# Designing a nanobody against an HU family protein

The target is an HU family DNA-binding protein from Eubacteriales, one of a group of small proteins that help compact bacterial DNA. The site is a helical surface where acidic side chains lie among small and nonpolar ones.

Target sequence: MVKNDVLRNVAGKLEGYSQKDVEAVLSAYAEVVIETLTNDKTEKVPLIGIGNFTAKHVDEKSGIVQLGENKGSTWHKDAEDQLAFKISKSVKTLA

Starting nanobody (VHH) sequence: QVQLQESGGGLVQAGGSLKLSCTASGLTSDIQAMGWFRQIARKKREFVASIYVVTGSKNYLDSVKGRFIISRDDAKNTLYLQMNSLKPEDTAVYYCAAMEFYSNVDSPKAWDYWGQGTQVTVSS

Structure prediction before any mutation:
């Protein structure tokens, strides 16, 4: 299923909303998710009826290159916060 | 393949204006945002401005708010940066960028496609 299929199917569930209207709403929702979680890593942003977008902390990592022409050198990856999604318990099963 | 080409850079005196252009080819409907970054040698790329493709929402670096105006011509697939009241600290290589998936616009890692850059030099 590609983007246009999603827009068409969502618009098909509504009266008075074009695919362009649906795209505008979904795009604005995505902006709210990213901006909210960028500004407050403790927030949750619901995808209503399915789950919550959250920020997940990933610790820094480092190590020694094991293979290739750079074998034996060090590498480092900084800690970061990543976008994550937690599915609602009630929706997990698609049976 | 997405390709970005900047133009409009040059030498200008402090207080002057320049308008940068970025022509895009190969854009897909999956591009969510376009923006401008700038870089002084040996420093990290700094976010300048962005515009979301669908909503038209704009973001600016605080130090350029009120002086720089980002805009887009959808028909020409061209991104612009109008730079007014230029200061010597605005001197940098300016890069056009495009983002495929929504992310923090301030982070260079969020941007999937980059142009070659155009030099802007503001003399005192």
């Amino acid at each position: 299923m590609v983007k246009n299929d999603v827009l068409r199917n969502v618009a098909g569930k509504l009266e008075g909303y074009s695919q362009k209207d649906v795209e505008a709403v979904l795009s604005a929702y995505a902006e709210v998710v990213i901006e909210t979680l960028t500004n407050d890593k403790t927030e949750k942003v619901p995808l209503i009826g399915i789950g919550n977008f959250t920020a997940k902390h990933v610790d820094e990592k480092s190590g020694i290159v094991q293979l290739g022409e750079n074998k034996g050198s060090t590498w480092h990856k900084d800690a970061e916060d990543q976008l994550a999604f937690k599915i609602s318990k009630s929706v997990k099963t698609l049976a | 393949q997405v390709q970005l080409q900047e133009s409009g850079g040059g030498l200008v005196q402090a207080g002057g204006s320049l308008k940068l252009s970025c022509t895009a080819s190969g854009l897909t409907s999956d591009i969510q945002a376009m923006g401008w970054f700038r870089q002084i040698a040996r420093k990290k790329r700094e976010f300048v401005a962005s515009i979301y493709v669908v909503t038209g929402s704009k973001n600016y670096l605080d130090s350029v708010k009120g002086r720089f105006i980002i805009s887009r011509d959808d028909a020409k697939n061209t991104l612009y940066l109008q730079m007014n009241s230029l200061k010597p600290e605005d001197t940098a290589v300016y890069y056009c960028a495009a983002m495929e998936f929504y992310s923090n616009v301030d982070s260079p890692k969020a941007w999937d496609y980059w142009g070659q850059g155009t030099q802007v030099t503001v003399s005192s």

Residues are numbered sequentially along each chain, without an antibody numbering scheme. The site comprises target K3, E23, A24, S27, A28, A30, E31, I34, E35 and T38. All structures and binding outcomes here are computed, and none has been tested by experiment.

The starting binder uses all three of its binding loops. In CDR1, the backbone of S29 hydrogen-bonds to target K3. In CDR2, Y52, V54, T55 and S57 meet the stretch from target E23 to E31. In CDR3, Y102 lies against target A30, E31 and I34, and N104 against target T38. Each round makes swaps in the baseline, the best binder so far, and residues belong to the binder unless marked as the target's.

Round 1. Swapping Y to H at position 52 and Y to S at position 102 reduces predicted binding. In the baseline, both rings rest on target E31, and Y102 also covers target A30 and I34. The variant cannot be placed reliably. Smaller side chains plausibly give up packing surface, though the two effects cannot be separated. The starting design stays.

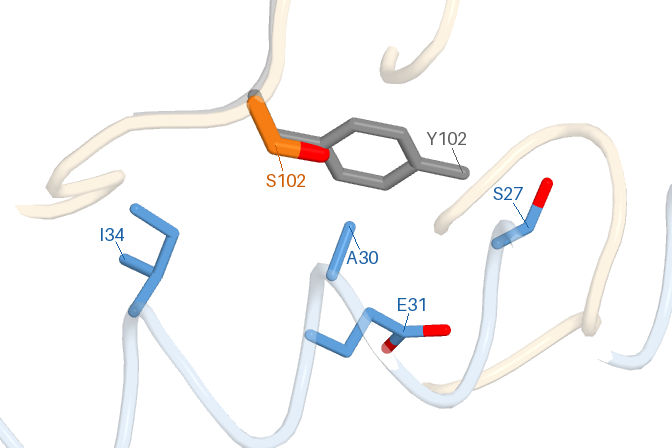
The Y to S swap at position 102 beside target S27, A30, E31 and I34, with the old side chain gray, the new one orange and target residues blue. Each close-up shows one of several predicted models, with close polar atoms joined by dashes; the description keeps to bonds found in a majority of the models.

Round 2. With S to R at position 57 and K to I at position 58, predicted binding is improved. S57 offers target E31 a hydrogen bond, whereas the longer, positively charged R57 forms salt bridges with target E31 and E35. Position 58 makes no lasting contact before or after, so arginine is the likelier contributor, though it is not tested alone. Both swaps enter the baseline.

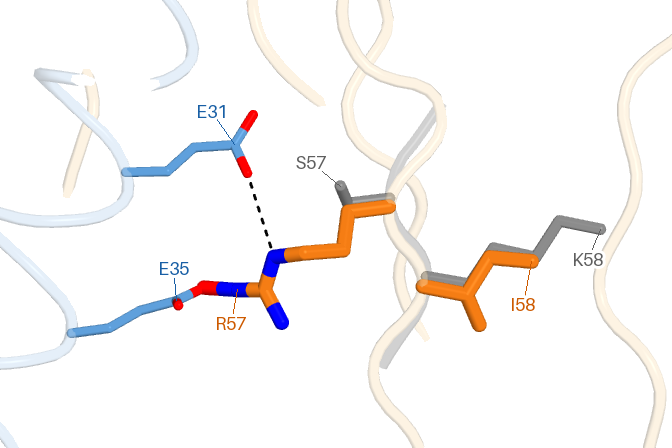
S to R at position 57 and K to I at position 58, with target E31 and E35.

Round 3. T to V at position 55 and Y to K at position 102 make the modelled interaction much weaker. T55 sits against target S27, A28 and E31 and hydrogen-bonds to that glutamate. Valine has a similar shape but no hydroxyl, while lysine removes the ring lying across target S27, A30, E31 and I34. Either loss could matter, and no dependable pose emerges. Neither swap is kept.

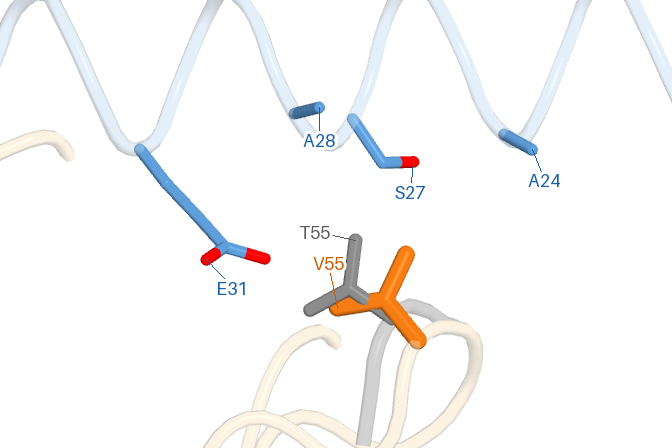
T to V at position 55, laid onto the earlier design's pose, near target A24, S27, A28 and E31.

Round 4. Together, Y to K at position 52 and R to Y at position 57 are predicted to diminish binding sharply. In the baseline, Y52 leans on target E31 and hydrogen-bonds to target E35, while R57 pairs with both charges. The variant's placement is uncertain, but a neutral tyrosine cannot form those salt bridges, and flexible lysine is probably a poor substitute for a ring. The baseline stands.

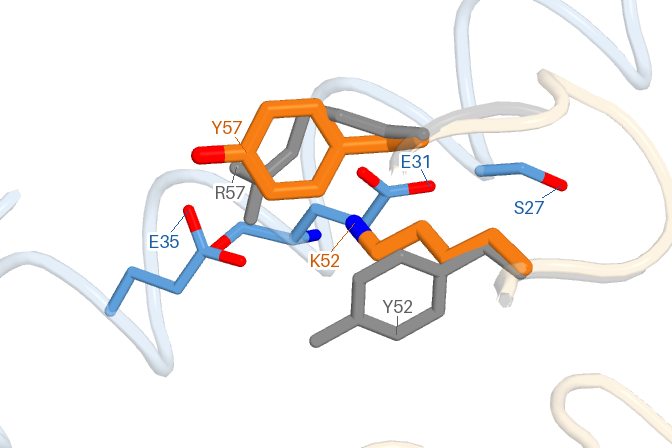
Y to K at position 52 and R to Y at position 57, overlaid on the earlier pose, with target S27, E31 and E35.

Round 5. Predicted binding is greatly reduced by Y to L at position 52 with N to I at position 59. Leucine cannot supply the hydrogen bond from Y52 to target E35, a residue that N59 only grazes. Nonpolar side chains may suit this carboxylate poorly, although there is no reliable pose to confirm it. Both swaps are dropped.

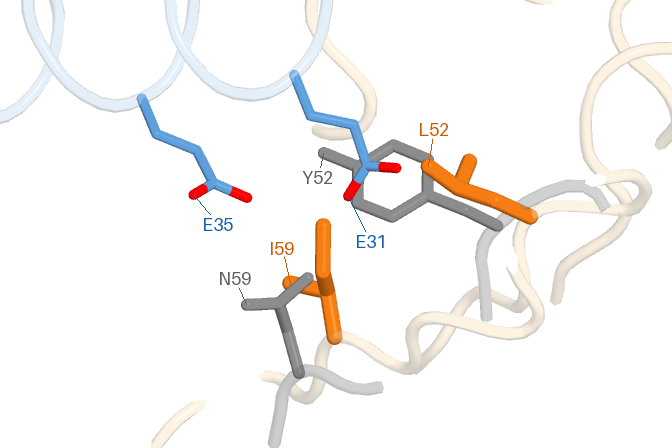
Y to L at position 52 and N to I at position 59, beside target E31 and E35.

Round 6. After S to I at position 29 and N to G at position 104, the modelled interaction gets far weaker. The binder no longer has a clear placement. Glycine removes the side chain that meets target T38. The bond from S29 to target K3 uses the backbone, so any harm from isoleucine may come through loop shape or crowding. The pair is discarded.

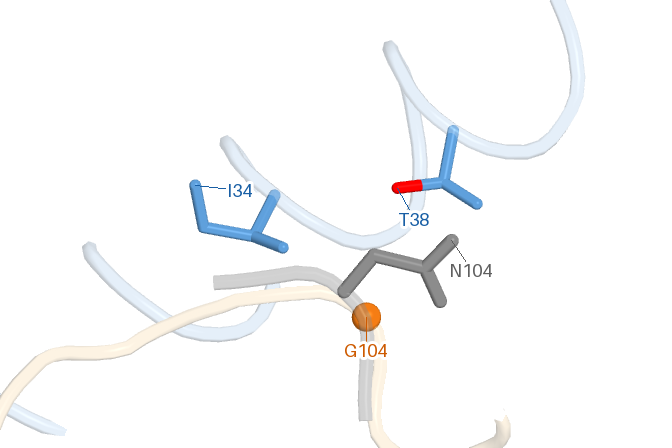
N to G at position 104, with target I34 and T38.

Round 7. Swapping S to D at position 29 and T to I at position 55 strongly reduces predicted binding. Aspartate might be expected to suit the nearby target K3, but no trustworthy pose shows such a pairing. Isoleucine adds bulk and, like valine in round 3, lacks a hydroxyl for target E31. That shared loss is suggestive without being proof, and the baseline is retained.

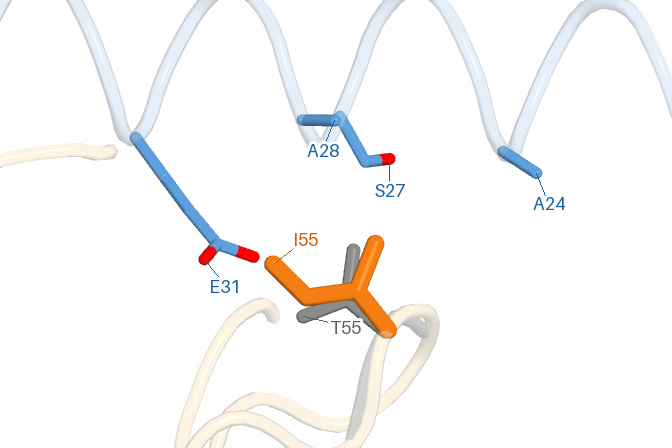
T to I at position 55, superimposed on the earlier pose, near target A24, S27, A28 and E31.

Round 8. V to M at position 54 is predicted to diminish binding greatly. The compact, branched valine fits against target E23, A24 and S27. Methionine is also nonpolar, yet leaves the binder without a convincing placement, which suggests that length and shape matter here. Valine stays.

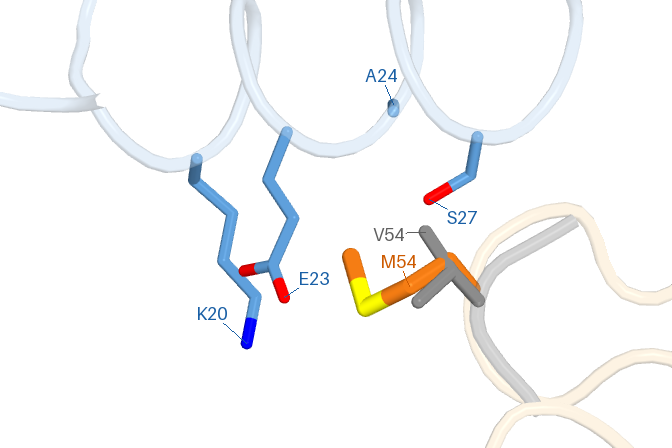
V to M at position 54, among target K20, E23, A24 and S27.

Round 9. Q to R at position 32 with Y to A at position 102 leaves the modelled interaction much weaker. Q32 has no stable partner, whereas Y102 spans target S27, A30, E31 and I34. Alanine's methyl group could cover little of that surface, making it the likelier cause, but the swaps come together and the new pose is unresolved. Neither is carried forward.

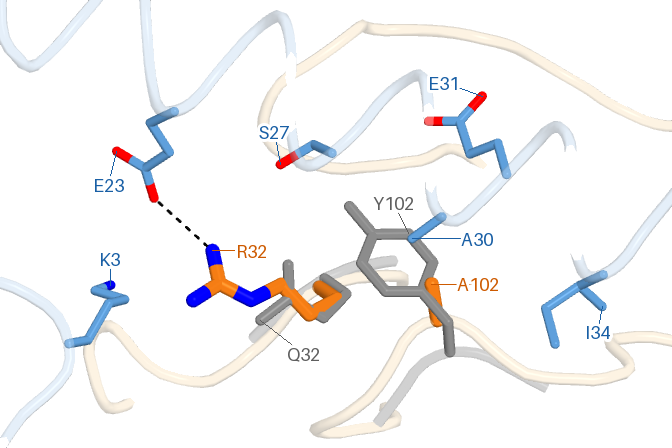
Q to R at position 32 and Y to A at position 102, with target K3, E23, S27, A30, E31 and I34.

Round 10. D to K at position 106 is predicted to boost binding. Neither side chain holds a contact with the target, so contacts do not explain the gain. One possibility is that reversing a negative charge in CDR3 suits the acidic site at longer range. K106 joins the baseline.

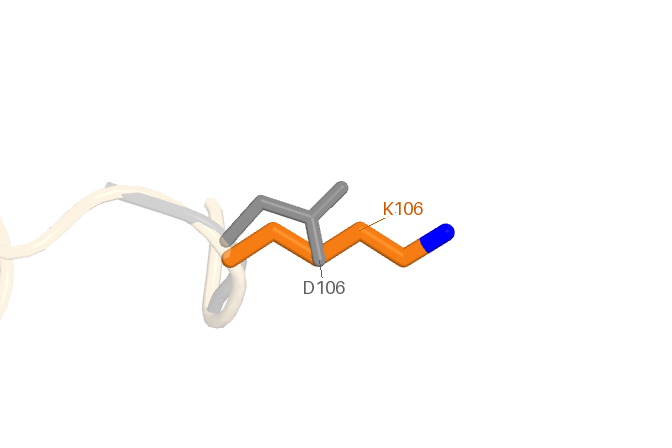
D to K at position 106, with no target residue close enough to draw.

Round 11. With V to K at position 54, predicted binding is reduced. Valine's fit against target E23, A24 and S27 gives way to an uncertain pose. Lysine could in principle pair with target E23, but like methionine it is long and flexible, and this spot seems to prefer a compact side chain. The baseline keeps V54.

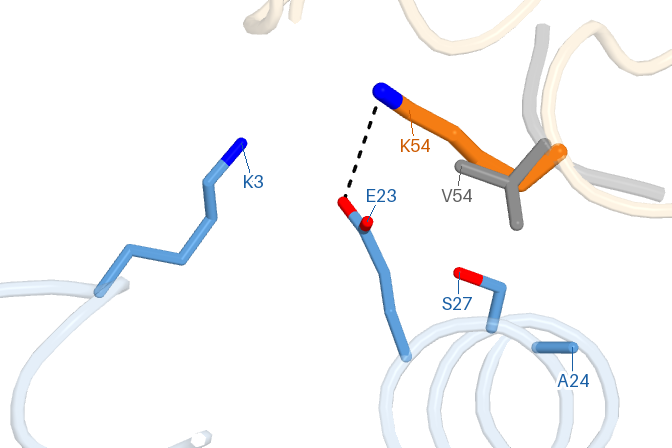
V to K at position 54, near target K3, E23, A24 and S27.

Round 12. Y to K at position 102, now on its own, makes the modelled interaction weaker. Lysine still lies along target S27, A30 and E31 but loses target I34. A narrow, mobile chain probably covers this patch less well than a flat ring. The larger drop in round 3 hints at an added cost from the swap at position 55, although the baselines differ. Lysine is not kept.

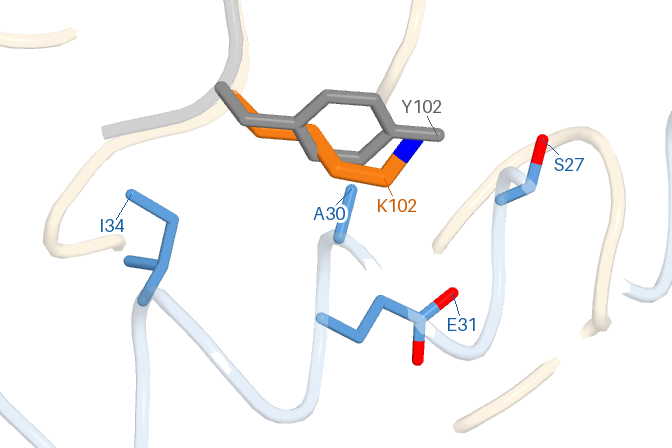
Y to K at position 102, beside target S27, A30, E31 and I34.

Round 13. Predicted binding falls steeply with T to Y at position 55 and Y to Q at position 102. Tyrosine may be too large for threonine's place against target S27, A28 and E31, and glutamine removes the ring from position 102. With no reliable pose, the cost cannot be divided between them. The baseline is left as it is.

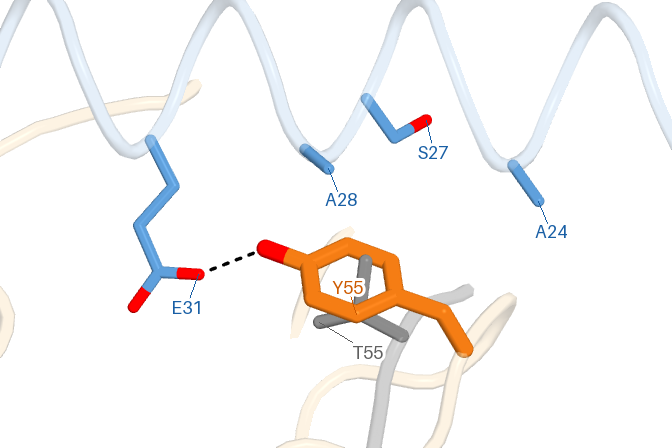
T to Y at position 55, with target A24, S27, A28 and E31.

Round 14. Q to K at position 32 and Y to F at position 102 make the modelled interaction stronger. Phenylalanine keeps a ring on target S27, A30 and E31 while losing target I34, so that contact and the tyrosine hydroxyl both appear dispensable. Position 32 remains without a stable partner but gains a positive charge. Either swap could be responsible, and both are adopted.

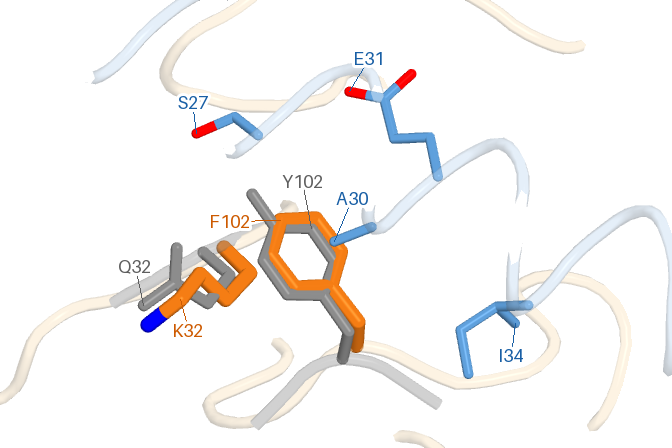
Q to K at position 32 and Y to F at position 102, with target S27, A30, E31 and I34.

Round 15. Swapping S to R at position 103 and A to R at position 110 improves predicted binding. Position 103 only brushes target I34 before and after, and position 110 has no lasting contact in either form. The contacts leave the gain unexplained, though attraction to the acidic site would fit. Both arginines pass into the baseline.

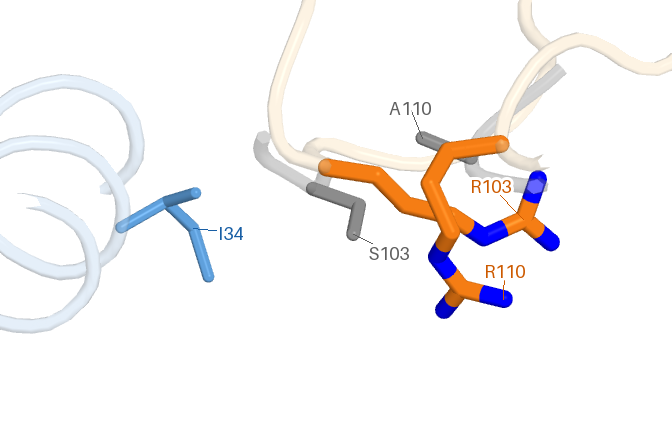
S to R at position 103 and A to R at position 110, with target I34.

Round 16. Y to G at position 52 and N to L at position 104 are predicted to diminish binding severely. Glycine strips away the side chain that engages target E31 and E35, while leucine replaces a polar amide beside target T38. The variant has no dependable placement, and neither swap can be singled out. Both are set aside.

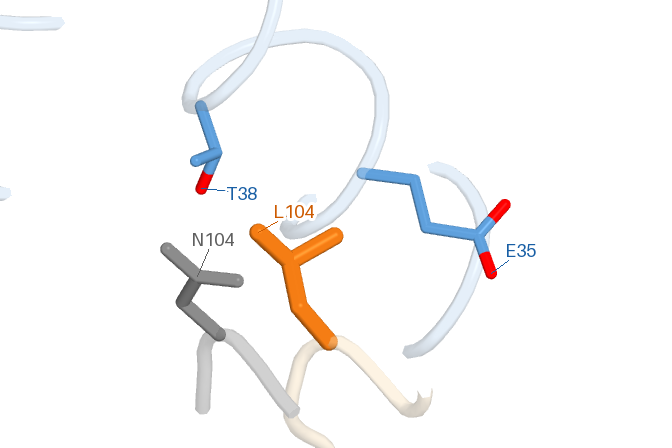
N to L at position 104, near target E35 and T38.

Round 17. With Y to N at position 52 alone, predicted binding is greatly reduced. Asparagine can form hydrogen bonds, but is probably too short to lie on target E31 and reach target E35 as tyrosine does. Although the new pose is uncertain, this round isolates the importance of Y52, which stays.

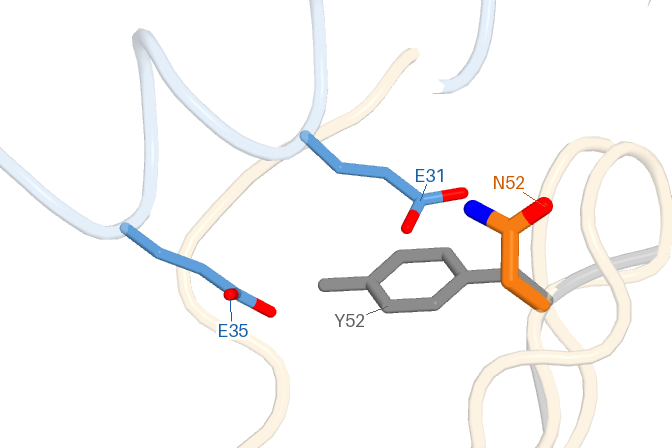
Y to N at position 52, laid onto the earlier design's pose, with target E31 and E35.

Round 18. The modelled interaction gets far weaker with Y to W at position 52 and R to L at position 103. Tryptophan is aromatic, but it is bulkier and has no hydroxyl to offer target E35. Leucine removes a positive charge near target I34. Both could contribute, as no clear pose distinguishes them, and the baseline holds.

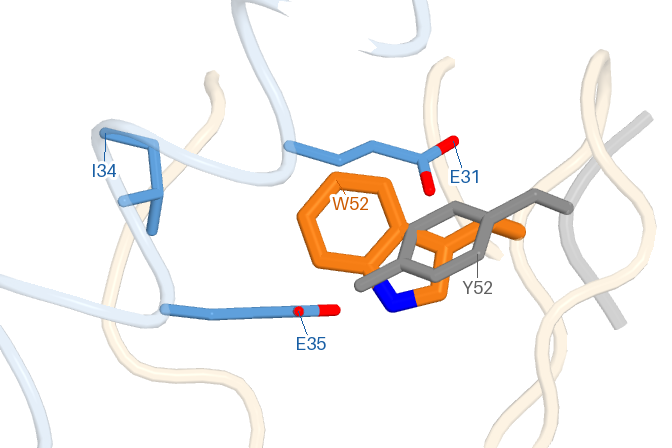
Y to W at position 52, beside target E31, I34 and E35.

Round 19. R to E at position 103 sharply reduces predicted binding. Both side chains merely skim target I34, so direct contacts do not account for the drop. Repulsion between the new glutamate and the acidic site is a reasonable inference, consistent with rounds 10 and 15. R103 is retained.

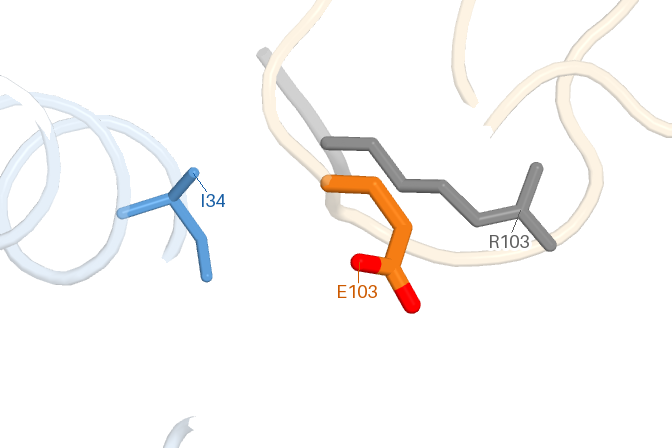
R to E at position 103, with target I34.

The best design is the baseline from round 15, which differs from the start by carrying K32, R57, I58, F102, R103, K106 and R110. Its predicted binding is much improved over the starting nanobody, although confidence in the modelled interface is only moderate.

Final sequence: QVQLQESGGGLVQAGGSLKLSCTASGLTSDIKAMGWFRQIARKKREFVASIYVVTGRINYLDSVKGRFIISRDDAKNTLYLQMNSLKPEDTAVYYCAAMEFFRNVKSPKRWDYWGQGTQVTVSS

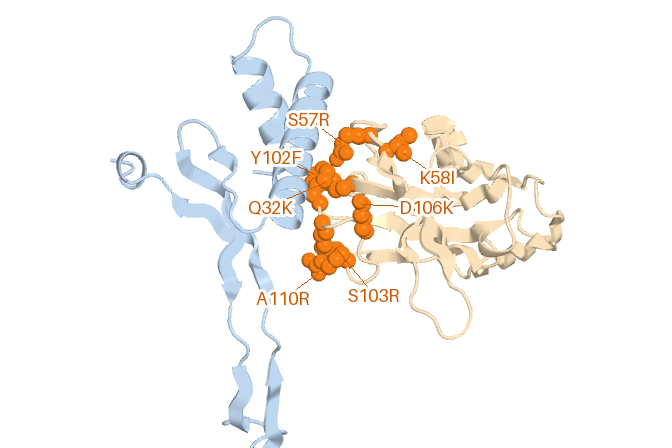
The whole final complex, with the target pale blue, the binder pale orange and side chains that differ from the start as orange spheres.

The predictions favor a binder whose CDR2 engages target E31 and E35, with tyrosine at position 52 for packing and hydrogen bonding and arginine at position 57 for salt bridges. Along the neighbouring helical surface they favor a compact valine at position 54 and an aromatic ring at position 102, where phenylalanine suffices. The small, hydroxyl-bearing T55 and the N104 contact with target T38 also appear worth keeping, though neither position is varied alone.

Around this core, the predictions favor positive charge, most clearly at positions 103 and 106, even with little or no direct contact. That preference does not extend to lysine at the packing positions 54 and 102. They disfavor the tested replacements for Y52, long side chains at position 54, loss of the ring at position 102 and negative charge at position 103.